Recognition of an actinomycete carrier domain by a helical minibinder

The surface that the binder covers is a largely helical patch on a carrier domain-containing protein from Actinomycetes. Exposed aromatic rings and a proline give it a nonpolar character, while serine, asparagine and arginine side chains offer hydrogen bonds.

Target sequence: MMAIERLCELPPAERRAGLEDLVVAEFKTTLMMADDEDLPFDMSYFELGFTSLGITEVKERLETQLGRSVSTNVLFNSPTMERLIAYLADEVLADIFGSMPVDERDTSP

Starting minibinder, 82 residues: SRESKRILAEAARKLANGDDISPEEIRRRKELAKELYREEPDNDAVYAVFMYLDLADLGGPELDEEQREFLRRVAERLEAQA

Here is the predicted structure of the unmutated complex.
Amino acid sequence: MMAIERLCELPPAERRAGLEDLVVAEFKTTLMMADDEDLPFDMSYFELGFTSLGITEVKERLETQLGRSVSTNVLFNSPTMERLIAYLADEVLADIFGSMPVDERDTSP
Amino acid sequence: SRESKRILAEAARKLANGDDISPEEIRRRKELAKELYREEPDNDAVYAVFMYLDLADLGGPELDEEQREFLRRVAERLEAQA
């Protein structure tokens, strides 16, 4: 089952937390961290030791898991997972989080 | 510093235009961006310049037009702060 299908099975109020868990898991995979290690949402990628290529790998895995395009510019302008999670919820997955623009739902952001 | 922001804005414009930047200059500008980010940890424009310099340093793919336009806007933001 794709990750986006699992998110849609959650009650709407729980979908944000499900997305957070997905994003954290992908970052931990790239950092080769154990599942039980703490990875703060507000720690910058500088402090985490990511390279630009490492961030690109996370982008590609998230695209596969969600079946949606993820912007490289947003990742390179969003130094923390907290910012990335907001972008995913508000723009990439707006249709399942109820964040769609009121007038033009099929318009790209 | 204001001069640091002008230097990083110039680097952003060079990246956007596809101008040649020597490996030594790339590394110097990466260090400058790191120093400035430590002083201003909420400065997203500085972070963005660093990431694109890092991409160039590591031999990443050519930038598309959306990325180039983004870098020009980043340069404008840094110039306004300088």

The binder meets this surface mainly through its third helix. There, Y47 lies against target Y45, F46 and the stretch from F76 to P79, and F50, M51, L55 and L58 add nonpolar packing. Binder D44 forms a salt bridge with target R83, while Y52 and D54 hydrogen-bond to target N73 and S52, respectively. Binder Y37 in helix 2 and F70 in helix 4 complete the interface.

All structures and effects on binding are computed, so they are plausible estimates and not measurements. Each variant is made from, and compared with, the best design so far, called the parent sequence. Substitutions are always in the binder, and target residues are identified as such.

1. Y47W, D54S and F70Q together give a large predicted loss. The variant cannot be placed reliably on the target, so any explanation rests on the parent's contacts. Tryptophan may be too broad for the site Y47 occupies among the target's rings, and serine may not reproduce the hydrogen bonds from D54 to target S52. Glutamine also removes a ring that rests on target N73 and N77.

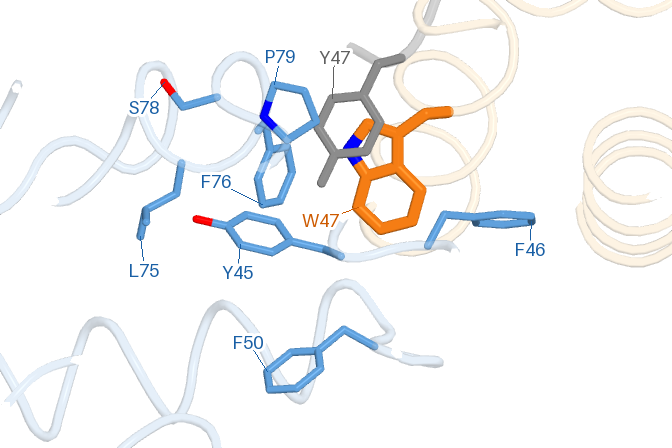
Y47W beside target Y45, F46, F76 and P79, with the old side chain gray, the new one orange and target residues blue. Here and below, any dashes link polar atoms that lie close in one sampled model; the discussion ignores those that don't recur across predictions.

2. With Y52R and L55P, the design ranks far worse. In the parent, both residues touch target F76, and the L55 backbone hydrogen-bonds to target S52. Proline probably distorts helix 3, while arginine may be a poor replacement for a tyrosine that both packs and bonds to target N73. No dependable complex emerges to distinguish these effects.

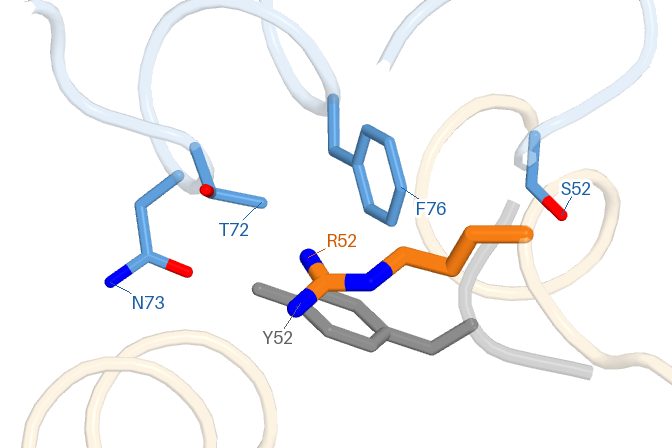
Y52R near target N73 and F76, with the variant superimposed on the parent's pose.

3. The combination of Y37Q, D54T and L55M greatly reduces predicted binding, leaving the binder's position uncertain. It removes the ring that meets target F46 and the carboxylate that engages target S52. Methionine keeps position 55 nonpolar and seems the mildest change, but its own effect cannot be separated.

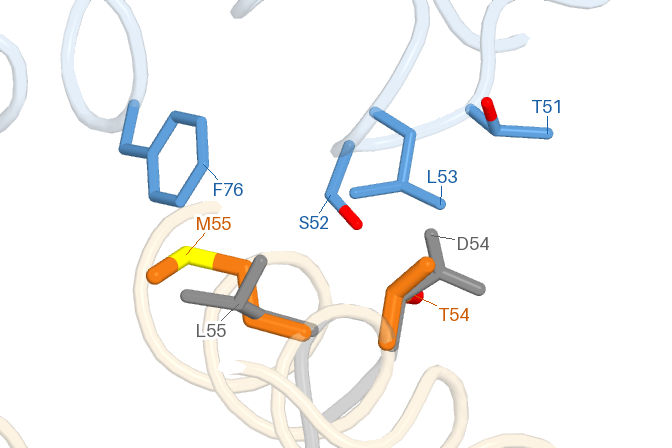
L55M and D54T overlaid on the parent's pose, beside target T51, S52, L53 and F76.

4. Y47E with D54P ranks far worse, and the bound arrangement is unresolved. Glutamate would bring a charge into the aromatic surroundings of binder Y47, where shedding water is likely to be costly. Proline cannot supply the aspartate's side-chain hydrogen bonds to target S52 and may also bend helix 3.

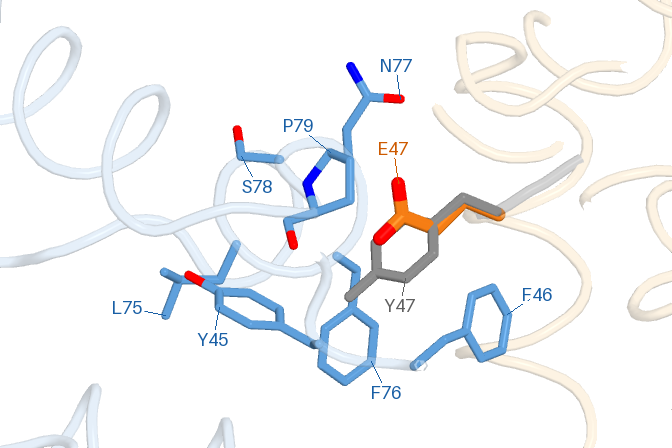
Y47E among target Y45, F46, F76 and P79, shown in the parent's pose.

5. Y47F and A48S bring a predicted gain, and both enter the parent sequence. Phenylalanine keeps nearly all the tyrosine's packing, losing only target S78, which suggests that the hydroxyl is dispensable. Where alanine only grazes the surface, S48 hydrogen-bonds to target N77 and the backbone of target F76. These bonds are a plausible source of the gain, although neither substitution is tested alone.

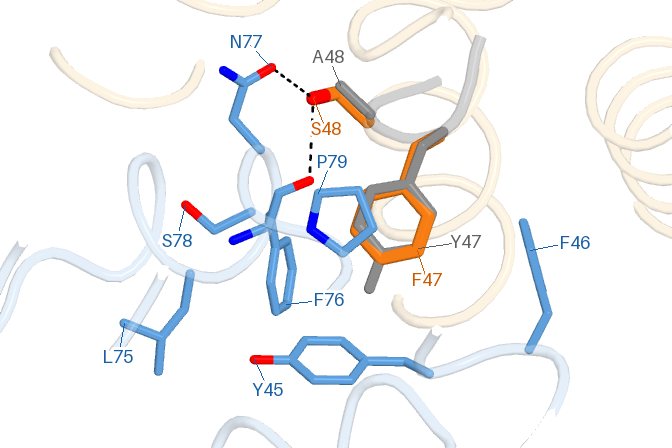
Y47F and A48S with target Y45, F46, F76, N77 and P79.

6. Pairing F47N with F50L produces a large predicted loss. Both phenylalanines of the parent press against target F46, and F47 also reaches target Y45, F76, N77 and P79. A small amide and a branched aliphatic group probably cover this surface poorly, which could explain why the variant finds no settled position.

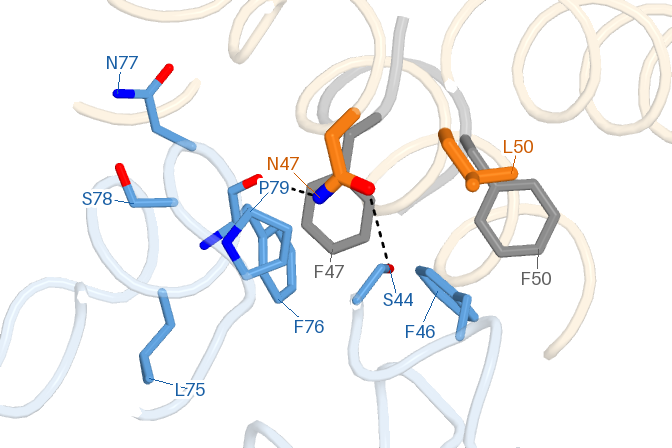
F47N and F50L facing target F46, F76 and P79.

7. For F50G, D54Y and E66T, predicted binding is sharply reduced and the docking is unreliable. Glycine leaves no side chain to meet target F46 and tends to loosen helices. Tyrosine may crowd target S52, where aspartate fits. Binder E66, in helix 4, bonds to target N73 through its backbone, so the effect of threonine is harder to infer.

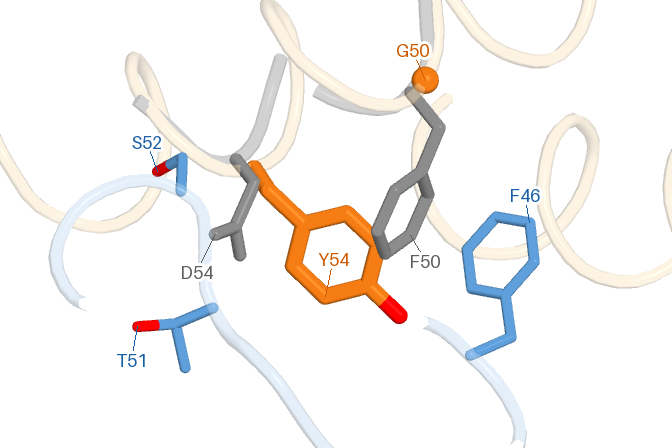
D54Y and F50G placed on the parent's pose, near target F46, T51 and S52.

8. The variant carrying L55K, L58Y and E66P ranks far worse, with no trustworthy geometry. The parent's leucines cover target T51, S52 and L53, where a charged lysine and a bulkier tyrosine may fit badly. Proline could also disturb helix 4 and its backbone hydrogen bond to target N73.

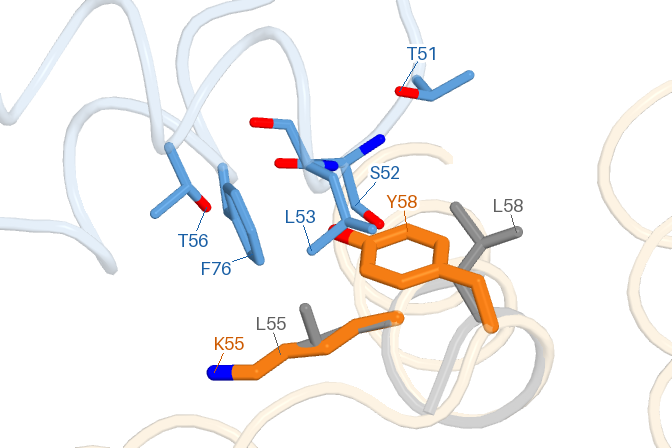
L58Y and L55K against target T51, S52, L53 and T56, using the parent's pose.

9. A45Y, M51S and L55D lead to a large predicted loss. Binder M51 normally spans target S52, I55 and F76, and L55 also rests on that serine. Short polar replacements would give up much of this packing, and tyrosine adds bulk where alanine just brushes target N77. The variant's own contacts cannot be assigned.

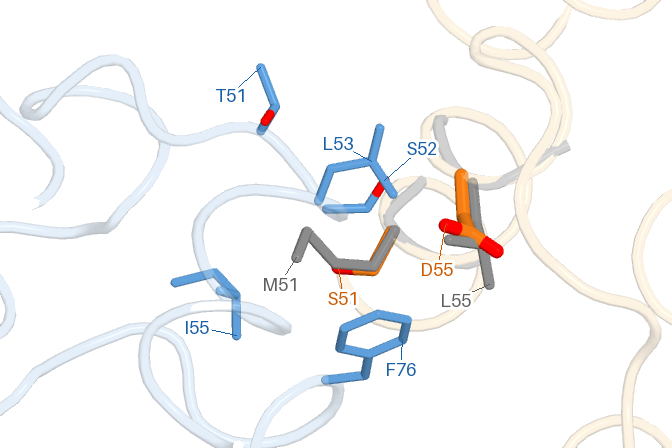
M51S and L55D superimposed on the parent's pose, with target S52, I55 and F76.

10. Predicted binding is much reduced by Y37L, D44P and E66Y, and no clear binding mode remains. Proline eliminates the carboxylate that pairs with target R83, while leucine replaces a ring lying on target F46. Either could contribute, as could a backbone shift at binder position 66.

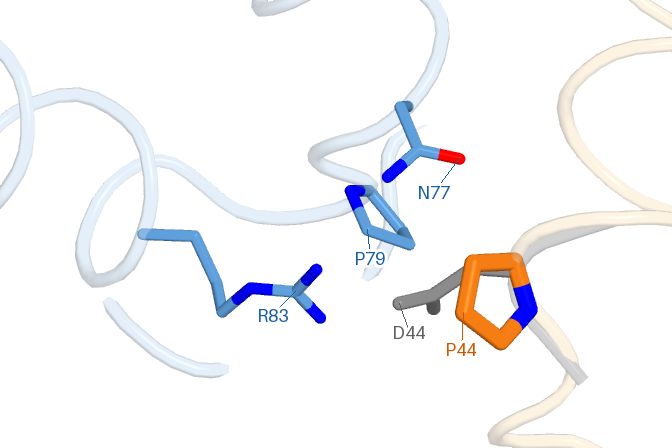
D44P near target N77, P79 and R83, overlaid on the parent's pose.

11. With I26L, K34I and D44Y, the design ranks better, and all three are carried forward. Y44 exchanges the salt bridge for a hydrogen bond to target R83 and packs against both that arginine and target P79, so broader contact may outweigh the lost charge pair. In helix 2, position 26 makes no persistent target contact, and I34 touches target F46 more lightly than lysine does. The contacts thus point toward Y44 without isolating it.

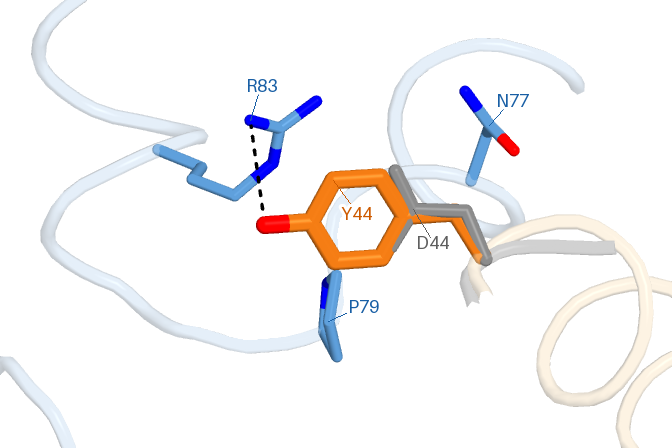
D44Y alongside target N77, P79 and R83.

12. I34V, Y37K and F47Q cause a large predicted loss and an ill-defined complex. In the current parent, binder Y37 and F47 both lie against target P79. Replacing both rings with flexible polar chains probably uncovers the proline and the aromatic residues beside it. Valine shortens a side chain that only skims target F46.

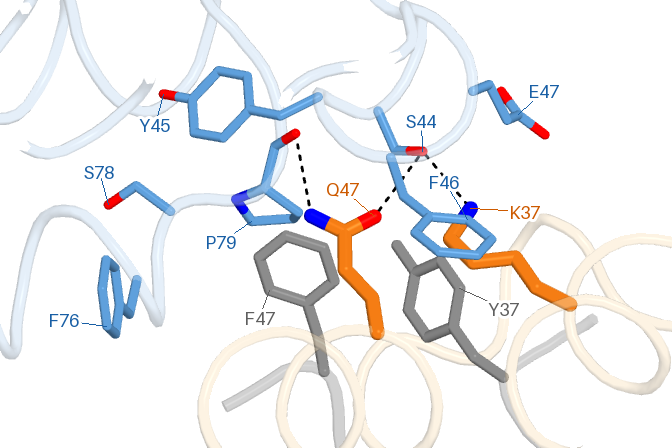
F47Q and Y37K with target Y45, F46, F76 and P79.

13. The set A45I, M51L and L55G ranks far worse, without a convincing placement. Leucine is nonpolar, but its branched shape may not follow methionine's path to target I55 and F76. Glycine removes the side chain covering target S52 and L53 and may weaken helix 3, while isoleucine adds bulk near target N77.

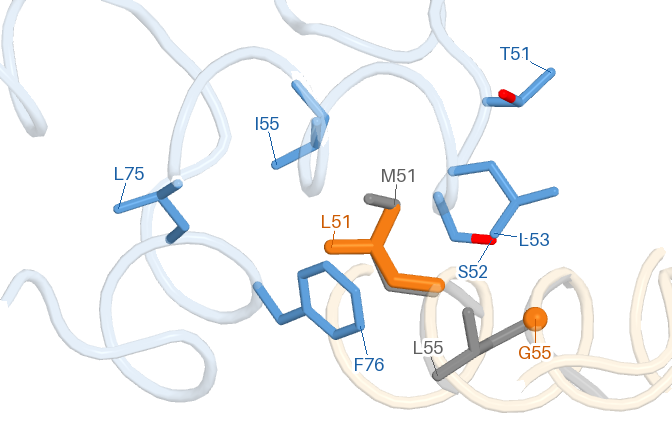
M51L and L55G in the parent's pose, beside target S52, L53, I55 and F76.

14. Predicted binding is improved by A45D, V46A and Q67M, which all join the parent sequence. Two glancing contacts become definite: D45 hydrogen-bonds to target N77, and M67 in helix 4 settles against target T72. Binder Y44 also gains packing on target N77. Binder position 46 has no lasting contact before or after, so any contribution from it is presumably indirect.

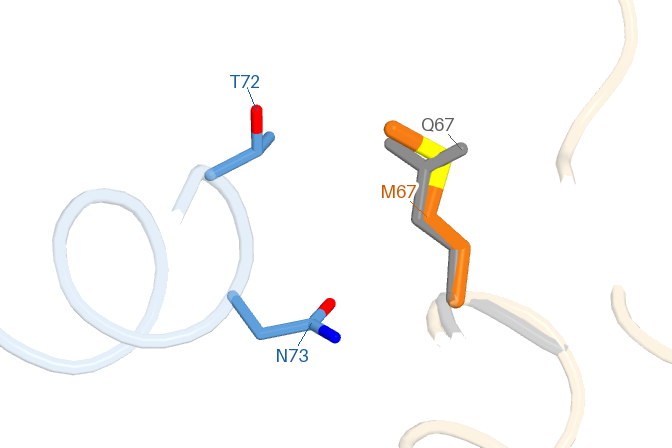
Q67M next to target T72 and N73.

15. Y37G, S48E and Y52Q give a large predicted loss, and the binder's orientation becomes doubtful. Binder S48 sits close enough to bond with the backbone of target F76, a space probably too tight for glutamate. Glutamine might still bond to target N73 but has no ring to lay on target F76, and glycine gives up the packing on target P79.

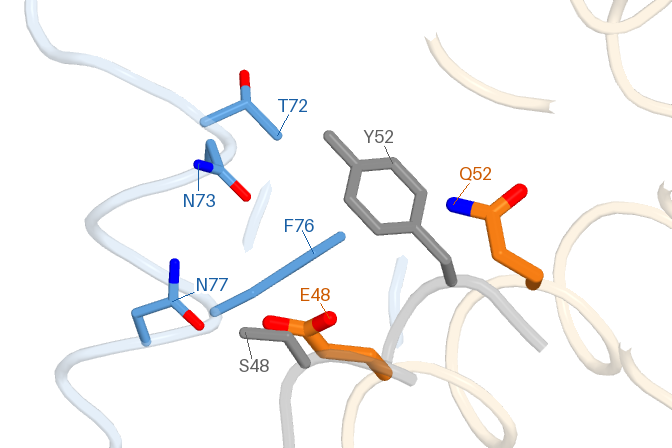
S48E and Y52Q facing target T72, N73, F76 and N77.

16. The variant with L8A, R29F and Y37F ranks better and becomes the parent sequence. F37 keeps the contact with target P79 and adds one with target S44, perhaps because the ring sits differently without its hydroxyl. Positions 8 and 29, in helices 1 and 2, do not steadily touch the target, so contacts cannot explain any share they have in the gain.

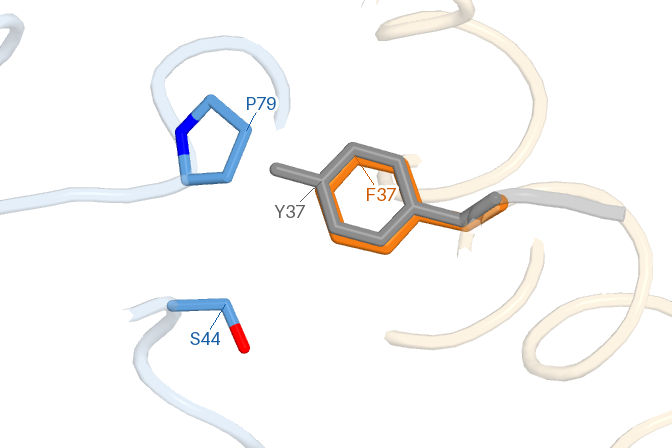
Y37F with target S44 and P79.

17. I34K, Y44D and F50L greatly reduce predicted binding, leaving no credible docked structure. Aspartate forfeits the ring that lies across target N77, P79 and R83, and the other two substitutions alter packing on target F46. Since K34 and D44 occur in earlier parents, F50L is a reasonable suspect, as in variant 6, although the reversions may also be costly.

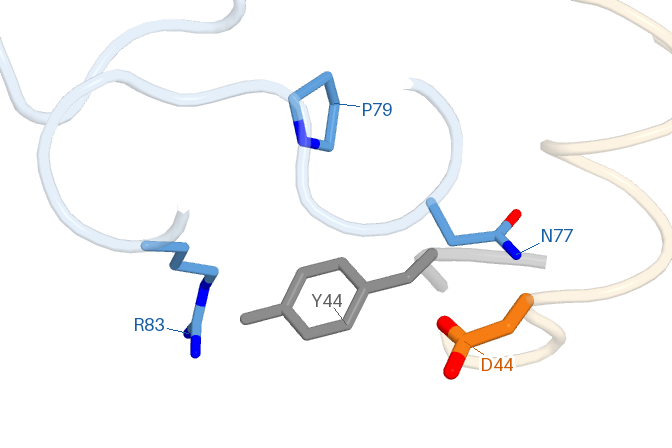
Y44D beside target N77, P79 and R83.

18. S22P, E31A and M67Q leave predicted binding essentially unchanged, and the parent is retained. Position 22, in a loop, and position 31, in helix 2, have no regular target partners. Glutamine trades the packing on target T72 for faint contact with target T72 and N73. Unless the other substitutions compensate, M67 contributes little, which suggests that the gain in variant 14 owes more to the contacts at target N77.

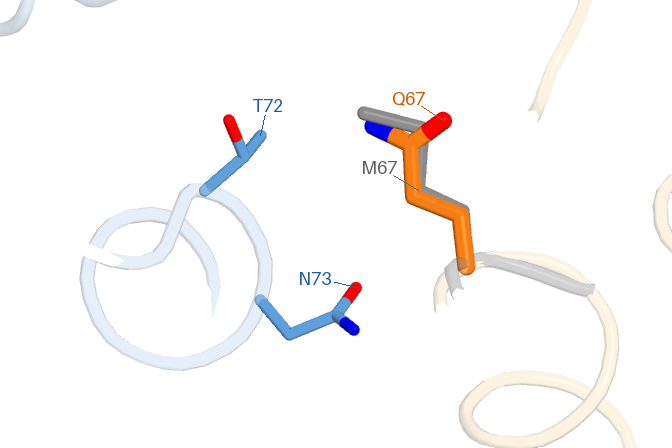
M67Q near target T72 and N73.

19. Combining F37Y, Y44E and M67H yields a large predicted loss, with no reliable view of the interface. Earlier parents accommodate tyrosine at 37 and a polar residue at 67, so Y44E is the likeliest cause, though histidine is otherwise untested. Glutamate could in principle pair with target R83, but it lacks the flat face that tyrosine presents to target N77 and P79.

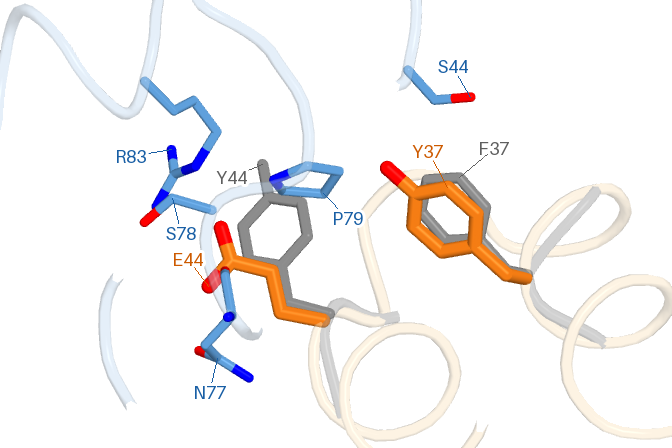
Y44E and F37Y laid over the parent's pose, with target S44, N77, P79 and R83.

The best design overall is variant 16, which ranks far better than the start and has a confidently predicted interface. It carries L8A, I26L, R29F, K34I, Y37F, D44Y, A45D, V46A, Y47F, A48S and Q67M.

Final sequence: SRESKRIAAEAARKLANGDDISPEELRRFKELAIELFREEPDNYDAFSVFMYLDLADLGGPELDEEMREFLRRVAERLEAQA

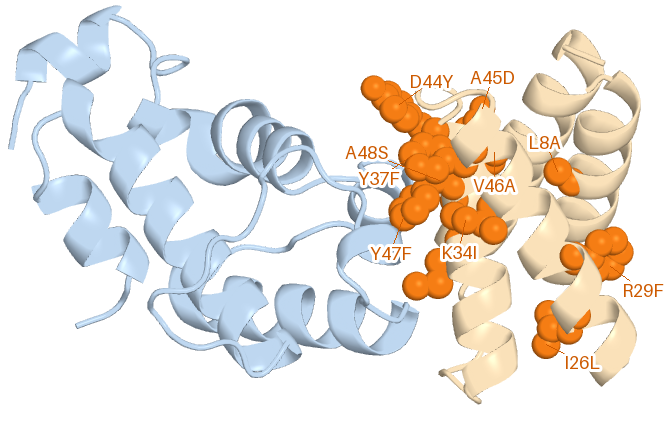
The whole final complex, with the target pale blue, the binder pale orange and side chains that differ from the start as orange spheres.

Against this target, the predictions favor a binder whose third helix combines broad nonpolar packing with compact hydrogen-bonding groups. Phenylalanines at 47 and 50 cover target Y45, F46 and P79, supported by I34 and F37 from helix 2. Tyrosine at 44 appears preferable to an acid because it both packs and bonds at target R83. Binder M51, L55 and L58 supply aliphatic contact along target T51, S52, L53 and I55.

The favored polar groups are serine at 48 and aspartate at 45 for target N77, tyrosine at 52 for target N73, and aspartate at 54 for target S52. In helix 4, F70 covers the two target asparagines, while position 67 seems to accept methionine or glutamine.

Because every variant combines substitutions, these preferences are inferences. The predictions disfavor combinations that put polar or charged residues at 47, remove the ring at 50, replace D54 or L55, or introduce proline or glycine into the contacting helices. They favor keeping the nonpolar core covered while adding packing and hydrogen bonds around target N77, P79 and R83.